Biochemist: The target is profilin from Rhizoctonia solani: MSYSWPDWANRIKSDAALHHAAIIGKPASPGATGGVWGATEGFTVTPDEEKKIDKAFKEQSLAEGVVLGGTKYMGRTFLQDNLLHGVRTSAPRSEATLVWALKTCYLVTVFDVPTTAQSVIPAVNNLVPYLGG

The starting antibody Fv, with heavy (HC) and light (LC) chains each numbered sequentially, is: VH: QVQLVQSGAEVKKPGSSVKVSCKASGGSSDDYLIHWVRQAPGQGLEWMGEIMPISGSTDYNQRFKGRVTITADESTSTAYMELSSLRSEDTAVYYCARQDLEKPGGAFDIWGQGTLVTVSS VL: DIVMTQTPLSLSVTPGQPASISCRSSQSLLDSYGNNRLHWYLQKPGQSPQLLIYEASNRFSGVPDRFSGSGSGTDFTLKISRVEAEDVGVYYCMQSFETPYTFGQGTKLEIK

A model of the two together, with the target as the first chain:
Amino acid sequence: MSYSWPDWANRIKSDAALHHAAIIGKPASPGATGGVWGATEGFTVTPDEEKKIDKAFKEQSLAEGVVLGGTKYMGRTFLQDNLLHGVRTSAPRSEATLVWALKTCYLVTVFDVPTTAQSVIPAVNNLVPYLGG
Amino acid sequence: QVQLVQSGAEVKKPGSSVKVSCKASGGSSDDYLIHWVRQAPGQGLEWMGEIMPISGSTDYNQRFKGRVTITADESTSTAYMELSSLRSEDTAVYYCARQDLEKPGGAFDIWGQGTLVTVSS
Amino acid sequence: DIVMTQTPLSLSVTPGQPASISCRSSQSLLDSYGNNRLHWYLQKPGQSPQLLIYEASNRFSGVPDRFSGSGSGTDFTLKISRVEAEDVGVYYCMQSFETPYTFGQGTKLEIK
Repeated sequence: MSYSWPDWANRIKSDAALHHAAIIGKPASPGATGGVWGATEGFTVTPDEEKKIDKAFKEQSLAEGVVLGGTKYMGRTFLQDNLLHGVRTSAPRSEATLVWALKTCYLVTVFDVPTTAQSVIPAVNNLVPYLGG
Repeated sequence: QVQLVQSGAEVKKPGSSVKVSCKASGGSSDDYLIHWVRQAPGQGLEWMGEIMPISGSTDYNQRFKGRVTITADESTSTAYMELSSLRSEDTAVYYCARQDLEKPGGAFDIWGQGTLVTVSS
Repeated sequence: DIVMTQTPLSLSVTPGQPASISCRSSQSLLDSYGNNRLHWYLQKPGQSPQLLIYEASNRFSGVPDRFSGSGSGTDFTLKISRVEAEDVGVYYCMQSFETPYTFGQGTKLEIK
């Protein structure tokens, strides 16, 4: 076991030039939380925020968006049903989140200019096989 | 050129609901928000909420305590605002307004003509 | 909620003279990109609001250059260098830094 979950969050942040990253376990039952397995320093995802992520993927619904570290992101689109793209409406077009639904966890990324979704997706996808996805 | 055209004026009784429509025409961008703003007679502007029509994602002013529901039909480029449990103080002109997510940085660049909703017994 | 305070609430100006309207926010509107999330609108009598200035200082398309905006953080100013009869109406500042978005009370501009 060469990496802890916090180490993975920091690796993802570095490789994709993110502001923050977190790895969140999927819940065992509807309405539960799986808990934050690891997160970059200063990034707190609350149980209520976890539930919104799970709801968005389970229902395939962007209606409520997601809240991450206290910041609301309006849902923009799902990519291939397993990748949520959200945007902060009070910012220019590039402050955003991408959230992957992997087999056992959610992978959360938060980024802003100059980092773009176009650069984040391939950088994170290179690491997904090592995270069980 | 984008225009926002709203549904006509309505007279409602207390306790009922109203649903105002806002049709966007003339635009080609999918990257925008529709906001709802109301103005009581002789008063200022009050933001009610927003929707991203392409996704249906919304955010609401909590002052309305779940009385407002904002929806969109992307196929007709129409957004809707429904206000329930109407009171006399809900008498106002209701505007829809557009925010282009590319520009101008969070401002509402296009406004509908407004819809007067009068609540009286 | 961010409170937006405008002063004055009413302004009477002789045609051709300058006018100045202040807007103060209860917290900074400067985002992490260096942009102020503060916008100015004019509502002419009987009309919908129209955008004048976005991000504190940028004139919207078609707005005459006699309109200018300035300020940063919590204190913002809209200036009209030479007031014309068509400038009559109510001026609002609005913040888009965080929801709920909020407006100032409005400043009514009249011609003497």

Structural biologist: Every structure and every effect on binding discussed here is computed rather than measured.

Biochemist: What comes of HC E to L at position 50 together with HC M to L at position 52?

Structural biologist: Predicted affinity decreases sharply. In the starting design, our baseline, both residues rest against target M74, while HC E50 hydrogen-bonds to target T89 and HC M52 meets target R76. Leucine cannot supply that hydrogen bond, which may matter, but the mutant has no reliable modelled placement.

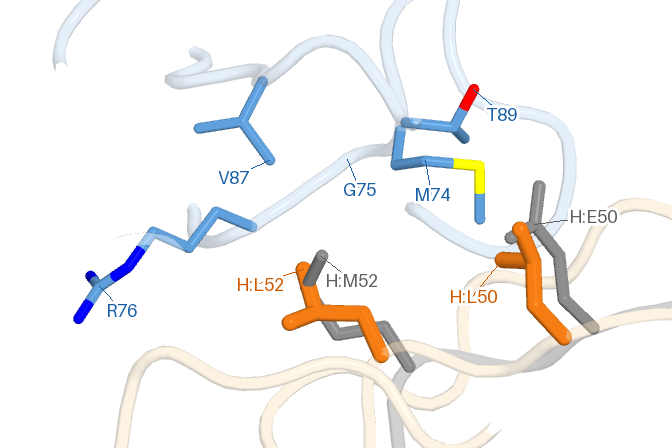
HC E to L at position 50 and M to L at position 52, with old side chains gray, new ones orange, and target residues including M74, R76 and T89 blue. Here and below, any dashes link polar atoms that lie close in one sampled model; the text goes by what most predictions agree on, which may be fewer bonds.

Biochemist: What about HC L to Y at position 33 with HC E to Y at position 102?

Structural biologist: The pair is predicted to be very damaging. HC L33 lies against target T89, and HC E102 forms a salt bridge with target R93. Added bulk or lost charge could be responsible, though the tyrosines' contacts are uncertain.

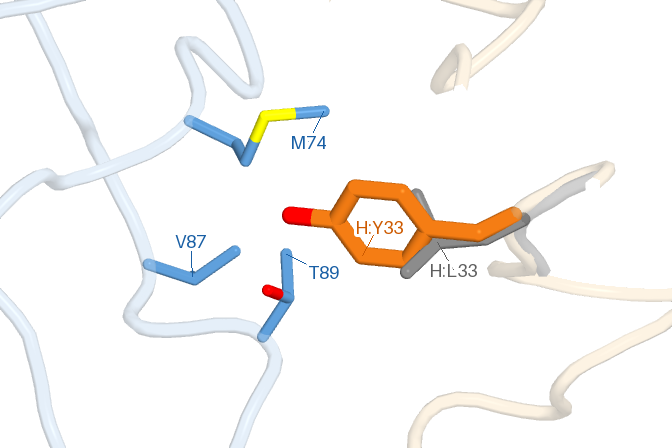
HC L to Y at position 33, overlaid on the baseline near target M74, V87 and T89.

Biochemist: And HC D to K at position 59 alone?

Structural biologist: It is expected to hurt badly. HC D59 makes a salt bridge with target K72. No dependable complex emerges for the mutant, but the charge reversal plausibly turns attraction into repulsion.

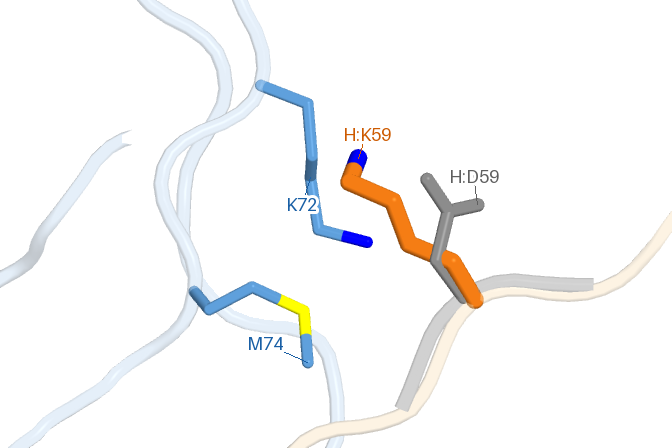
HC D to K at position 59, overlaid on the baseline near target K72 and M74.

Biochemist: How does HC I to D at position 54 fare with HC S to D at position 57?

Structural biologist: This is a much poorer predicted binder. HC position 54 only grazes target R76 either way. HC S57 hydrogen-bonds to the backbone of target L62 and G75, whereas aspartate bonds to G65 and G75 and forms a salt bridge with target K72. Meanwhile, HC D59 loses its own bridge to that lysine, and HC T58 loses its hydrogen bonds to target A63. The new contacts seem to come at the expense of an established network.

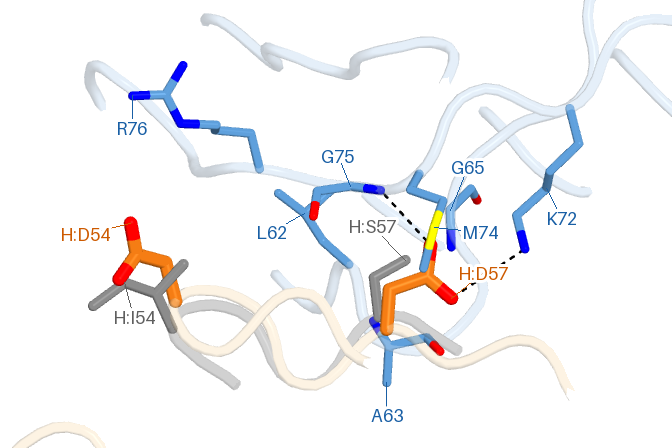
HC I to D at position 54 and S to D at position 57, with target A63, K72, G75 and R76.

Biochemist: What does HC M to V at position 52 do?

Structural biologist: It is predicted to impair binding. Valine keeps the contact with target M74 but loses R76, probably because it is too short. New contacts from HC D59 to target M74 and LC Y101 to target S90 apparently do not compensate.

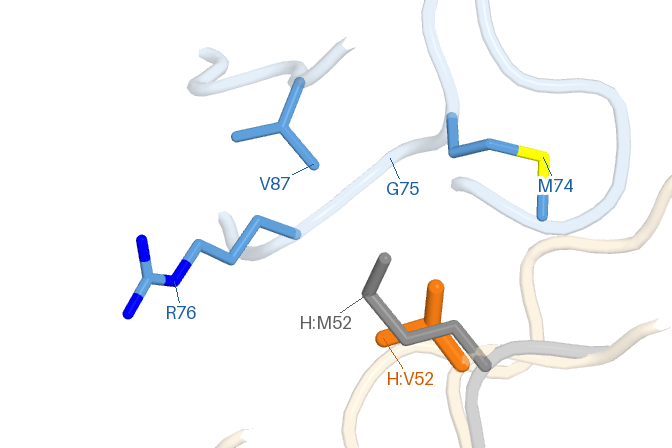
HC M to V at position 52, with target M74 and R76.

Biochemist: What about LC S to N at position 32 with LC Y to R at position 33?

Structural biologist: Predicted affinity increases, and this mutant becomes the baseline. LC S32 only brushes target D112, while asparagine lies against target R93 and makes a backbone-to-backbone hydrogen bond with P92. LC Y33 contacts target P92, E95, D112 and V113, of which arginine keeps only V113. LC Y101 also gains contact with target S90. The new hold on the target loop may outweigh the lost aromatic packing, but neither substitution can be credited separately.

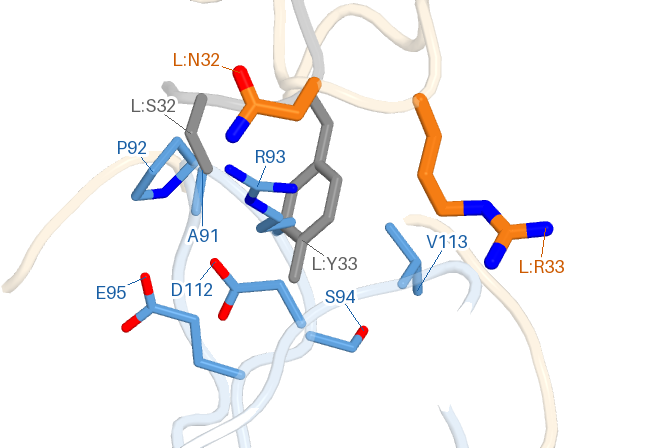
LC S to N at position 32 and Y to R at position 33, with target P92, R93, D112 and V113.

Biochemist: And HC G to W at position 56 with LC D to F at position 31?

Structural biologist: They are predicted to impair binding severely. HC G56 skims target A63, and LC D31 skims target A91 and P92. Large rings may not fit there, although the mutant's placement is too uncertain to tell.

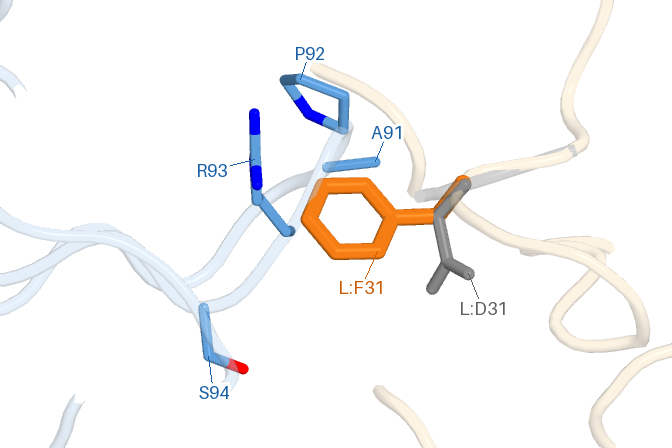
LC D to F at position 31, overlaid on the baseline near target A91, P92 and R93.

Biochemist: What follows from HC L to I at position 33 and HC E to N at position 50?

Structural biologist: Predicted affinity decreases greatly. Isoleucine preserves leucine's contacts with target M74 and T89. HC E50 sits against target M74, while the shorter asparagine hardly reaches M74 or T89. Looser packing is a possible cause, but isoleucine's different branching may also contribute.

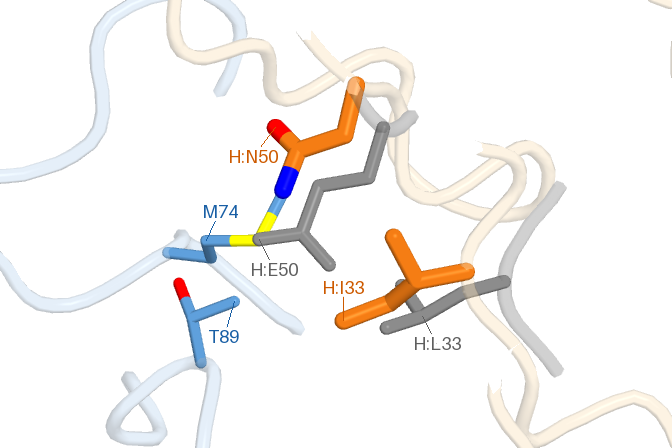
HC L to I at position 33 and E to N at position 50, with target M74 and T89.

Biochemist: What if HC G to W at position 56 comes with LC R to I at position 33?

Structural biologist: That is predicted to be highly damaging. LC R33 contacts target V113 in the baseline, and neither replacement can be placed reliably. Both mutants with tryptophan near target A63 fare badly, suggesting that glycine's small size or flexibility matters, though that substitution never appears alone.

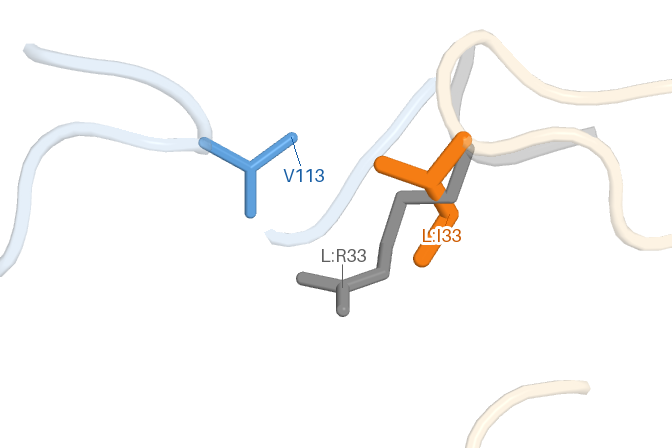
LC R to I at position 33, overlaid on the baseline near target V113.

Biochemist: How about HC S to G at position 57?

Structural biologist: It is expected to hurt. The hydrogen bonds to target L62 and G75 disappear, leaving only glancing contact with L62, A63 and M74. Serine's small hydroxyl seems well suited to this stretch of backbone.

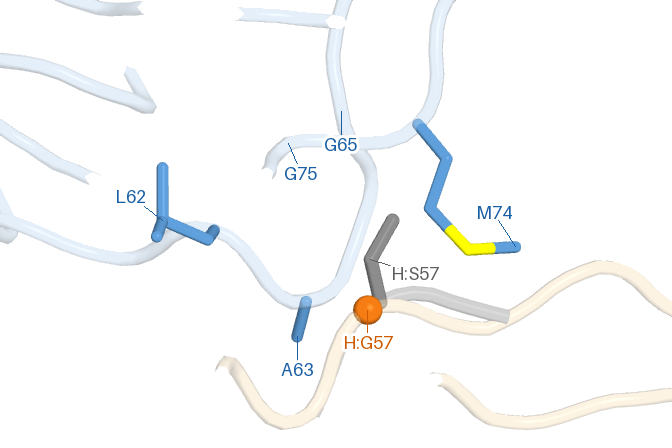
HC S to G at position 57, with target L62, M74 and G75.

Biochemist: And LC R to Y at position 37?

Structural biologist: It is predicted to improve binding and joins the baseline. Arginine contacts target A91. Tyrosine keeps that contact, lies against target R93 and hydrogen-bonds to its backbone. Hydrogen bonds also appear from the HC L101 backbone to target R93 and from LC Y101 to the target T89 backbone. A neutral ring with a hydroxyl probably suits the target's arginine better than another positive charge does.

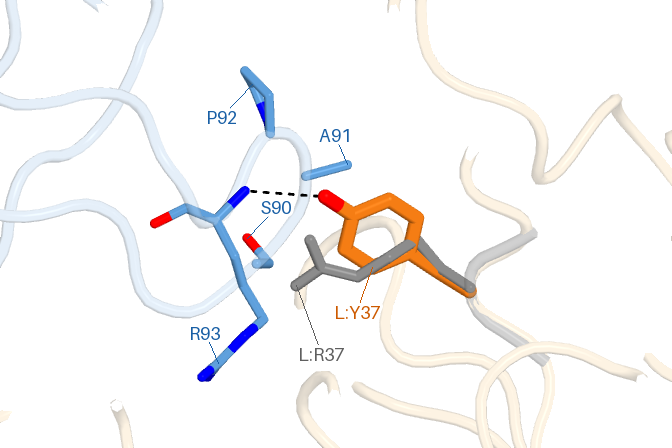
LC R to Y at position 37, with the earlier binder overlaid on the mutant complex near target A91 and R93.

Biochemist: What happens with HC K to Q at position 103 and LC D to L at position 31?

Structural biologist: The mutant is a poorer predicted binder. HC K103's faint contact with target R93 goes, while leucine settles against target P92, which aspartate only grazes. These contacts do not explain the decrease.

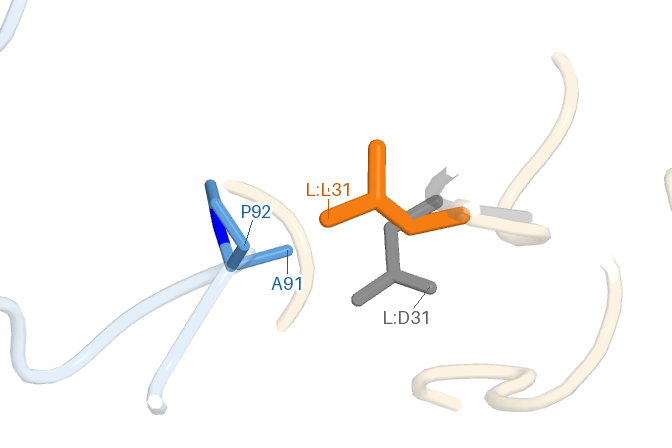
LC D to L at position 31, with target A91 and P92.

Biochemist: What about HC S to M at position 57 with HC E to W at position 102?

Structural biologist: The pair is expected to hurt greatly, and its bound arrangement is unresolved. HC E102 has no stable target contact in this baseline. Methionine lacks serine's hydroxyl for bonding to target L62 and G75, consistent with the other losses at HC position 57, but tryptophan could share the blame.

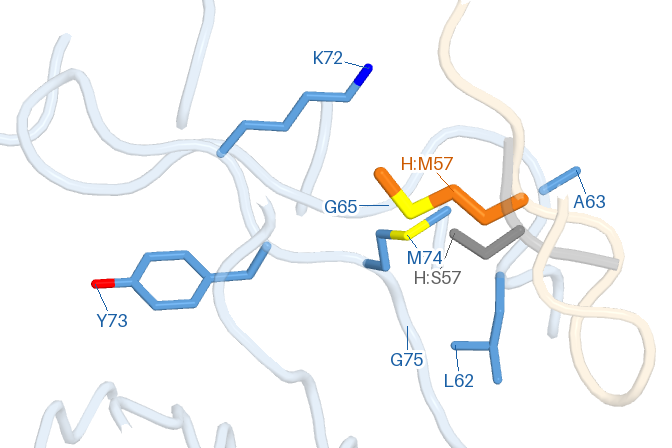
HC S to M at position 57, with target L62, M74 and G75.

Biochemist: How does HC Q to D at position 99 fare with LC Y to F at position 101?

Structural biologist: The pair is predicted to be advantageous, and both enter the baseline. Both old residues hydrogen-bond to the target T89 backbone. Aspartate instead forms a salt bridge with target R93, while phenylalanine retains only the contact with target S90. HC E50 gains packing against target T89, and HC L101 loses its bond to target R93. The charge pairing may outweigh the lost hydrogen bonds, but the two effects cannot be separated.

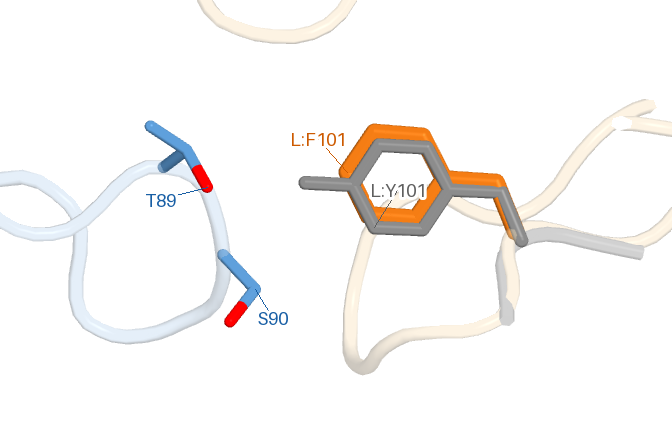
LC Y to F at position 101, with target T89 and S90.

Biochemist: Which design is best overall?

Structural biologist: That mutant, carrying HC D99 and LC N32, R33, Y37 and F101. It has a confidently modelled interface and is a far better predicted binder than the start: VH: QVQLVQSGAEVKKPGSSVKVSCKASGGSSDDYLIHWVRQAPGQGLEWMGEIMPISGSTDYNQRFKGRVTITADESTSTAYMELSSLRSEDTAVYYCARDDLEKPGGAFDIWGQGTLVTVSS VL: DIVMTQTPLSLSVTPGQPASISCRSSQSLLDNRGNNYLHWYLQKPGQSPQLLIYEASNRFSGVPDRFSGSGSGTDFTLKISRVEAEDVGVYYCMQSFETPFTFGQGTKLEIK

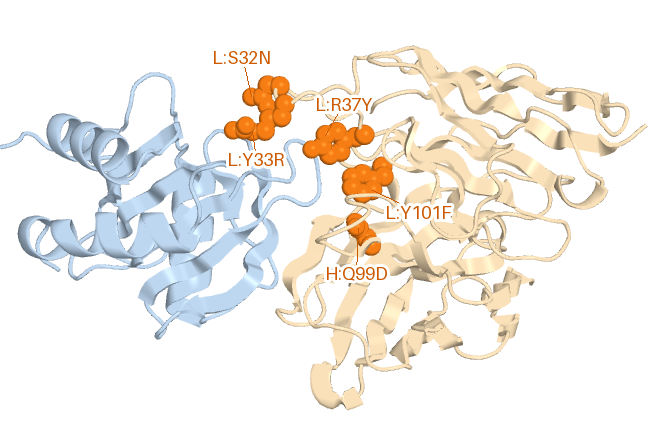
The final complex, with the target pale blue, the binder pale orange, and side chains that differ from the start as orange spheres.

Biochemist: So what does this target want from a binder?

Structural biologist: The predictions favor preserving the second HC binding loop: long side chains at HC E50 and M52 against target M74, small hydroxyl residues at HC S55, S57 and T58 for the target backbone, and acidic HC D59 facing target K72. Alongside it, HC D31 pairs with target R76 and HC L33 covers target T89.

Around target S90 to R93, they favor tyrosine at LC position 37, acidic HC D99 combined with aromatic LC F101, and polar LC N32 combined with LC R33, which reaches target V113. They disfavor a positive charge at HC position 59, shortening HC M52 and replacing HC S57. Large aromatics at HC positions 33, 56 and 102, or hydrophobic residues at LC position 31, also look risky, though that evidence comes only from paired substitutions.